User: The target is a metal-sensitive transcriptional repressor from Bacteroidota.

Target sequence: MLPKDLTRDLKSRLNMLAGQLHGLVRMLDADAEPEQVLRQFKAVGSGLSSAEHLLLDEVFRKGLALQIVDVVGACPGDCQDAERIEQLRRQFPTLTENELTQKMRELREIGGRLEQHNARVEAEEKEKNKLD

Starting minibinder: SKEKKREALELIIKALNLKDKAYELLQKRMEGDTPELRKESIEVLEEALKYYEESKKVIEKYPFKMSDWILKMINSKIKFIKEQLEIVKS

Computed backbone of the complex, before any changes:
């Protein structure tokens, strides 16, 4: 089931596209120049392609979440987010709309925390190398 | 390597965030297009494209288990962005 926020956004875009299609019909009724008609076709096609890709991005984000969890799962097991990340991984295919919206926010935050974790590991490696 | 996988994933996240902004700009342009909105759309799309292409290069040089699926998705996004840029610039 798609998130309600995503579903609402998709419906809004599709409704706008429907209006643009009606406008295209009116352009033909008014004998609009063929070049103008083709430009309008292109604009509507772009909007539809964008709506499709908004949906495909949801699939991509779900796959990226699994990859991020896999990378963070290489933590020594005492990472602050380890259990939360594991819960995200387990719940991935069953998430409701609100949970998906929150999970996408968490994915962006996890990306930032991964960057902080890498900096911490690099500092620890530098300290270890100094003792050699 | 794990470090290169992290690097690639961070680039993809940056690109996805820019695509979110590009979707918002496209919606605004469909409601009322302006030269300023077109310019901003181009800038955002070009920056997203840069990050996707950079991530692609990292993954191609340093592949990992899920590389094929991620590259397929990146290629789809690159194609989409190039198509949108062609339309916006026309």

Every structure and outcome here is predicted, with no input from binding measurements. What do the binder mutations I13Q and E31K do?

Expert: They are predicted to be neutral, so the starting design remains the baseline. Binder Q13 hydrogen-bonds to target N98 and the Q102 backbone, while position 31 leaves target M16. The binder also shifts and loses contacts with target Q67 and V71, perhaps cancelling the gains.

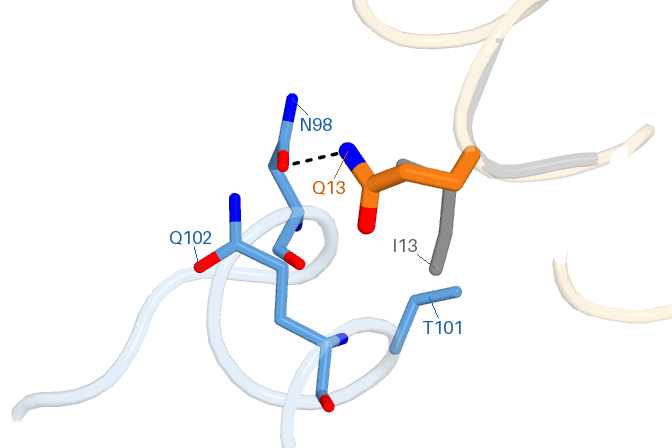
I13Q near target N98, T101 and Q102, with the old side chain gray, the new one orange and target residues blue. Here and below, any dashes link polar atoms that lie close in one sampled model; the description keeps to bonds found in a majority of the models.

User: What about Q27F?

Expert: Predicted binding is about unchanged. The ring keeps glutamine's packing against target R13 and M16 but drops the hydrogen bond to R13, which appears dispensable.

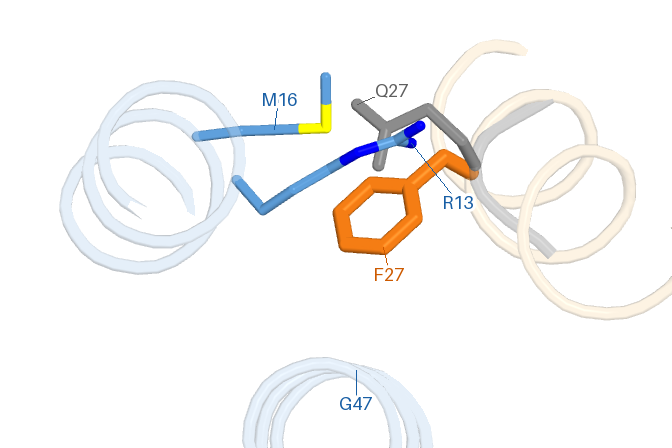
Q27F with target R13, M16 and G47.

User: And K5S with M73Q?

Expert: This mutant is predicted to be neutral. Serine gives up lysine's hydrogen bond to target Q67 and salt bridge to D70, while binder Q73 rests against target F60 as methionine does.

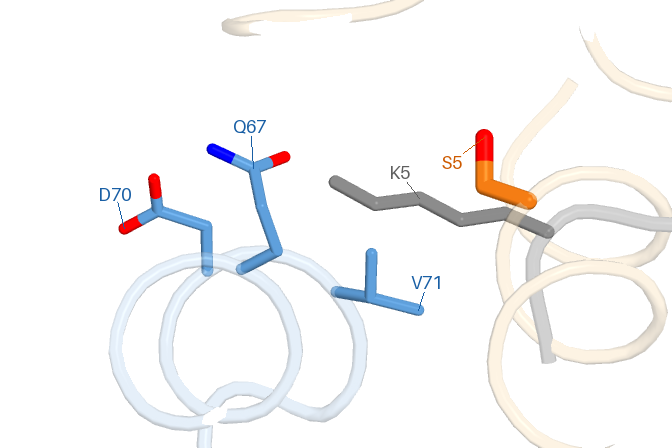
K5S beside target Q67, D70 and V71.

User: How do L9I and E10R fare?

Expert: They are expected to hurt. In the baseline, binder L9 lies against target Q67 and I68, and binder E10 has no stable partner. The mutant cannot be placed reliably, so the cause is unclear.

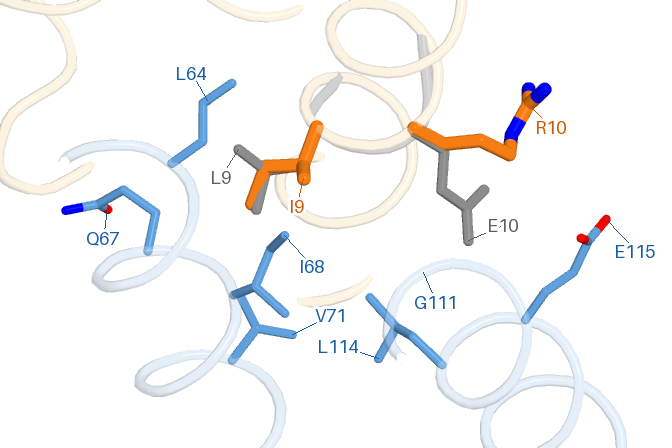
L9I and E10R overlaid on the baseline pose, near target L64, Q67, I68 and V71.

User: What happens with I70H and F80T?

Expert: The modelled interface deteriorates sharply, and the binder's position becomes uncertain. Two hydrophobic residues of its third helix are replaced: I70, which meets target Q67, and F80, which covers target S49, S50 and H53. Either loss could be responsible.

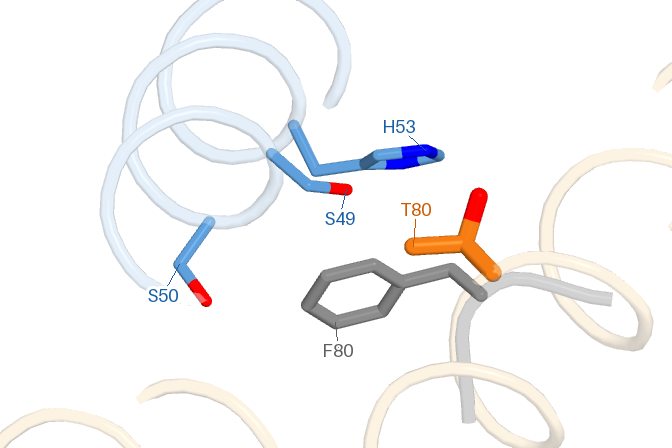
F80T overlaid on the baseline pose, with target S49, S50 and H53.

User: What about M73V alone?

Expert: It is predicted to impair binding, and no reliable pose emerges. Since both methionine and glutamine reach target F60 from here, the branched valine may simply be too short.

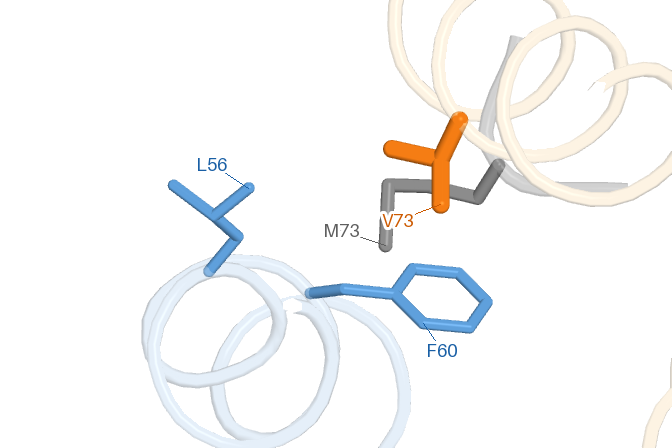
M73V near target L56 and F60.

User: And Y52F with I70A?

Expert: The pair is predicted to be deleterious, leaving the docking uncertain. Binder Y52 only grazes target F60, whereas binder I70 sits against target Q67. Trimming I70 is the likelier cause, though it is not isolated.

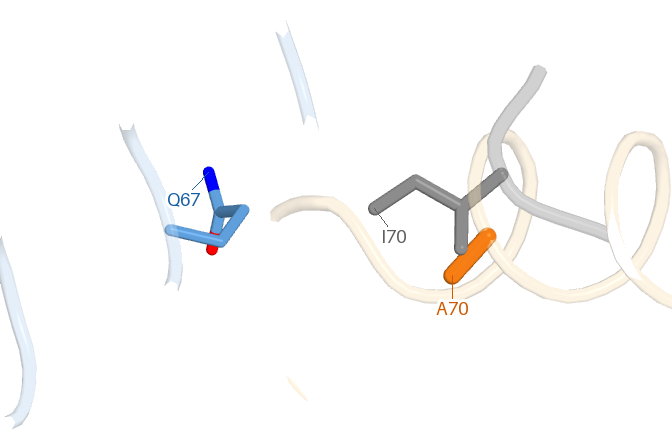
I70A beside target Q67.

User: What does R6I do?

Expert: It is predicted to improve binding and becomes the baseline. Arginine at this first-helix position contacts target V71; isoleucine also reaches D81, R84 and I85. A compact, uncharged side chain probably suits this partly hydrophobic patch better than a positive one near R84. Binder L9 and E10 also gain contact with target L88, and binder I13 with target F92.

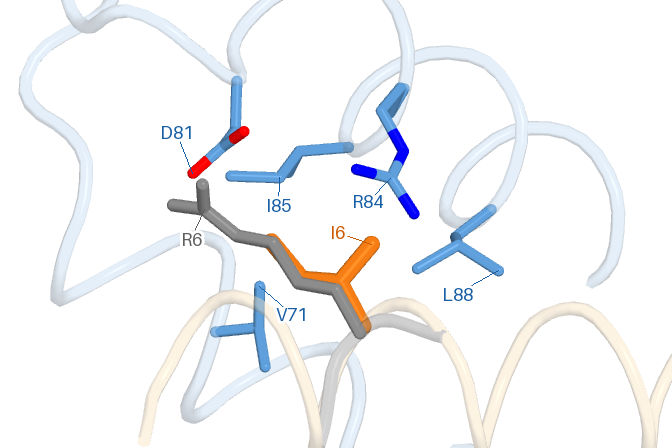
R6I among target V71, D81, R84, I85 and L88.

User: How does L26A compare?

Expert: The modelled interface holds steady. Alanine loses leucine's contact with target S46, suggesting that this contact contributes little.

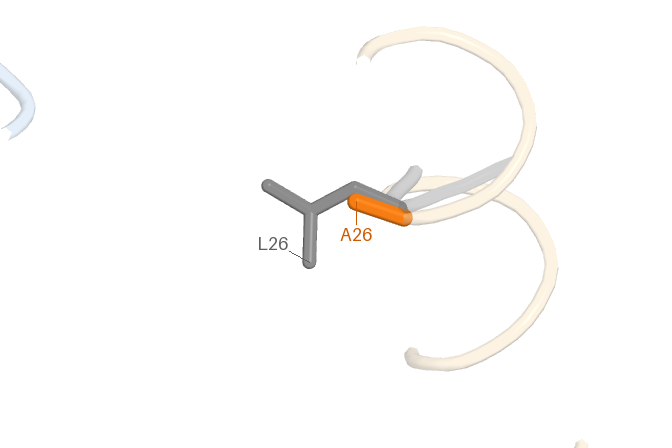
L26A, with no target residue close enough to draw.

User: What about K5I and F80A?

Expert: They are expected to hurt. Binder I5 still touches target Q67 but loses the hydrogen bond to it and the contact with V71. Binder A80 keeps target H53 but leaves S49 and S50. Because the mutant carrying K5S is tolerated, the missing ring is the stronger suspect.

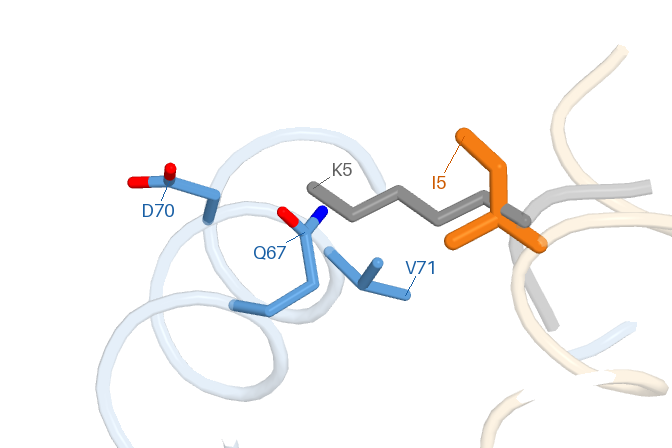
K5I with target Q67, D70 and V71.

User: And K2M with Q27K?

Expert: This pair is predicted to be beneficial and joins R6I in the baseline. Both old residues only skim the target. Now binder M2 settles against target V71, a hydrophobic match, and binder K27 lies against target M16, plausibly through its long aliphatic stem. Either could supply the gain.

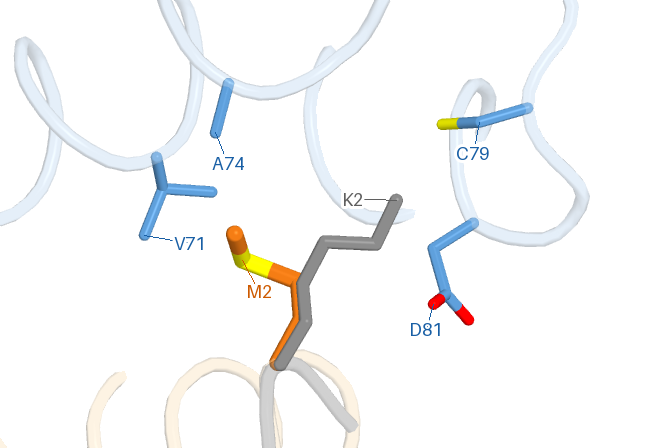
K2M near target V71, A74, C79 and D81.

User: What comes of L9F and L16I?

Expert: The modelled interface deteriorates. Binder F9 spreads onto target L64 and V71, but binder I16 loses leucine's packing against target F60 and L64, and binder K5 lets go of target Q67. The ring may crowd its neighbour, or isoleucine's branching may fit poorly.

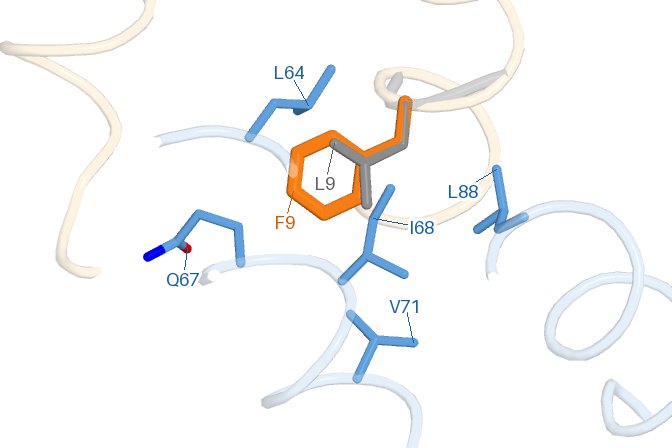
L9F among target L64, Q67, I68, V71 and L88.

User: How about I70Q and F80Y?

Expert: Together they are predicted to impair binding. Binder Y80 adds a hydrogen bond to target S50 but loses S49, while binder Q70 merely brushes target Q67. The new polar contact apparently does not repay the lost packing.

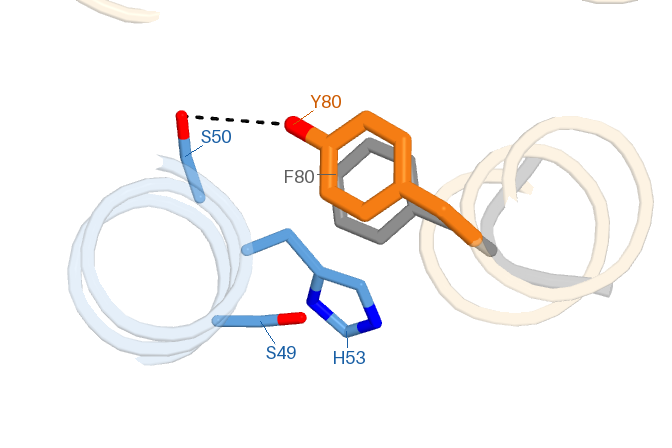
F80Y beside target S49, S50 and H53.

User: What do K19M and S76T do?

Expert: The modelled interface improves greatly, and both enter the baseline. Binder K19 forms a salt bridge with target D57 but sits near the positive R61; methionine removes both interactions. Target R61 then hydrogen-bonds with binder N17 and, through a backbone bond, L16. Position 76 only grazes target H53 and L56 before and after. Relief of repulsion is therefore plausible, although neither mutation is tested alone.

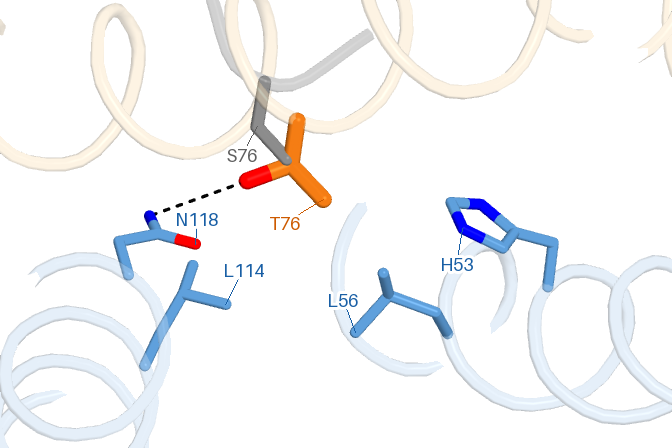
S76T near target H53, L56, L114 and N118.

User: And N17H with K79G?

Expert: The predicted effect is neutral. Binder position 17 trades a hydrogen bond with target R61 for one with Q91, and position 79 has no lasting contact in either form.

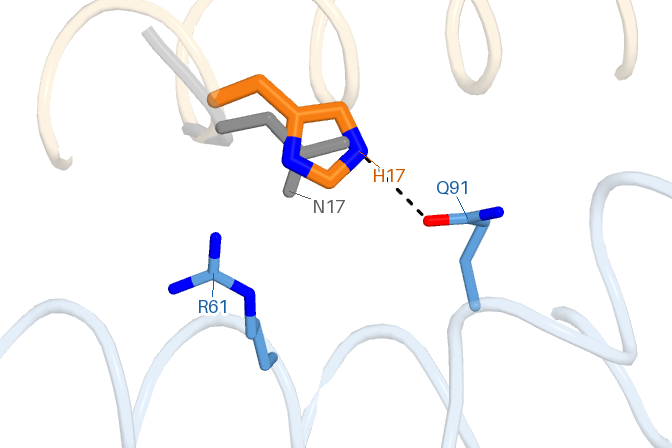
N17H with target R61 and Q91.

User: What about E10R and Q84V?

Expert: They are predicted to be deleterious. In this baseline, binder E10 forms a salt bridge with target R84 and touches L88; reversing its charge removes the bridge. Valine at binder position 84 forfeits hydrogen bonds to target S46 and S50. Both losses may matter.

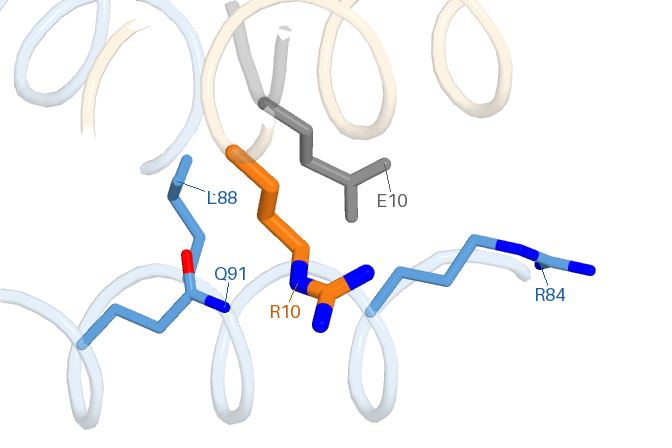
E10R near target R84, L88 and Q91.

User: How do M2K and Y23E fare?

Expert: They are expected to hurt badly. Binder Y23 lies across target H53, L54 and D57, hydrogen-bonding to D57 and the H53 backbone. Glutamate exchanges these for a salt bridge with target R13 and a hydrogen bond to S50, and binder L16 and N17 lose their hydrogen bonds to target R61. M2K also loosens contact with target V71 and A74, so the blame may be shared.

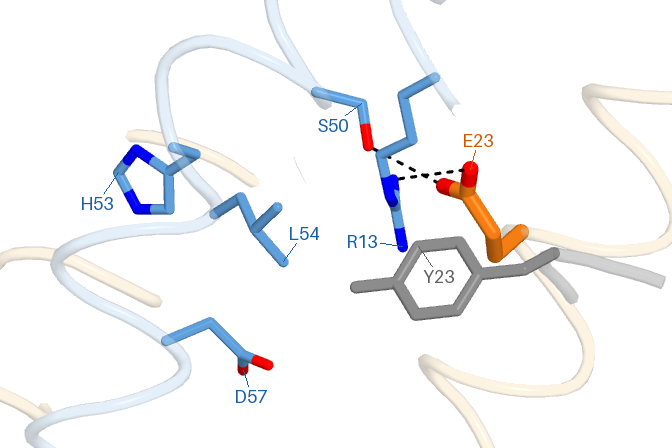
Y23E among target R13, S50, H53, L54 and D57.

User: And L26V with E31S?

Expert: Binding is expected to stay about the same, so neither is kept. Binder V26 gains packing against target S50, while binder S31 largely loses touch with target M16.

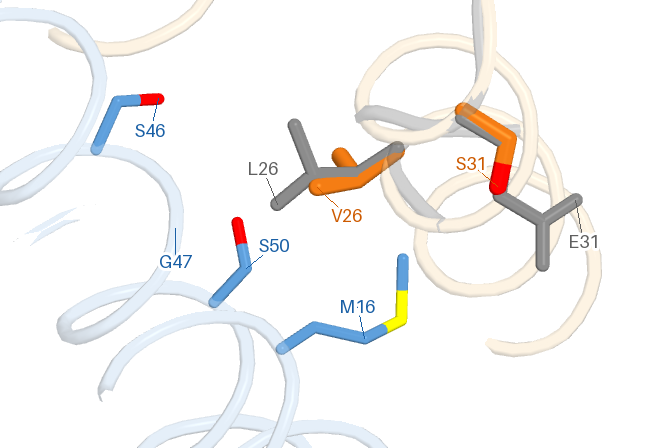
L26V and E31S with target M16, S46, G47 and S50.

User: Which design ranks highest, and what does this target want from a binder?

Expert: The best carries K2M, R6I, K19M, Q27K and S76T. Its interface is confidently modelled and predicted to be far better than the starting one.

Final sequence: SMEKKIEALELIIKALNLMDKAYELLKKRMEGDTPELRKESIEVLEEALKYYEESKKVIEKYPFKMSDWILKMINTKIKFIKEQLEIVKS

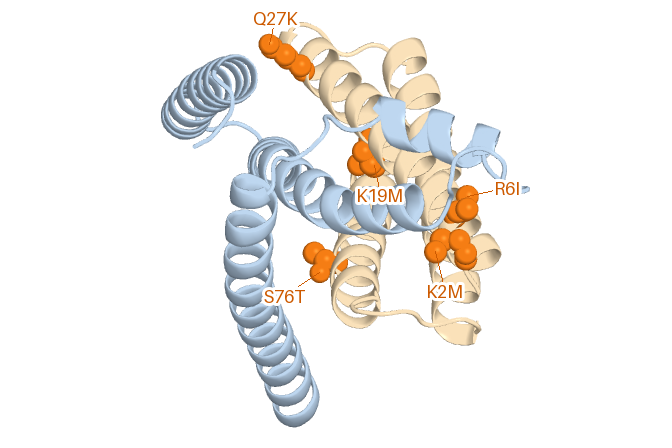
The final complex, target pale blue and binder pale orange, with side chains that differ from the start as orange spheres.

Along the binder's first helix, the predictions favor hydrophobic residues at 2 and 6, facing the target patch around V71, with I6 the only gain isolated by a single mutation. They also favor leucines at 9 and 16, an acid at 10 for target R84, an uncharged residue at 19 near target R61, and tyrosine at 23 across target H53, L54 and D57.

On the third helix, they favor isoleucine at 70 against target Q67, a long side chain at 73 for target F60, phenylalanine at 80 over target S49, S50 and H53, and a hydrogen-bonding residue at 84 for target S46 and S50. Most of these preferences are inferred from paired mutations. Binder positions 17, 26 and 31 appear more forgiving.

The predictions argue against positive charge at binder positions 6, 10 and 19, near the target's arginines, against smaller or more polar residues at 23, 70 and 80, and against beta-branched replacements at 9, 16 and 73.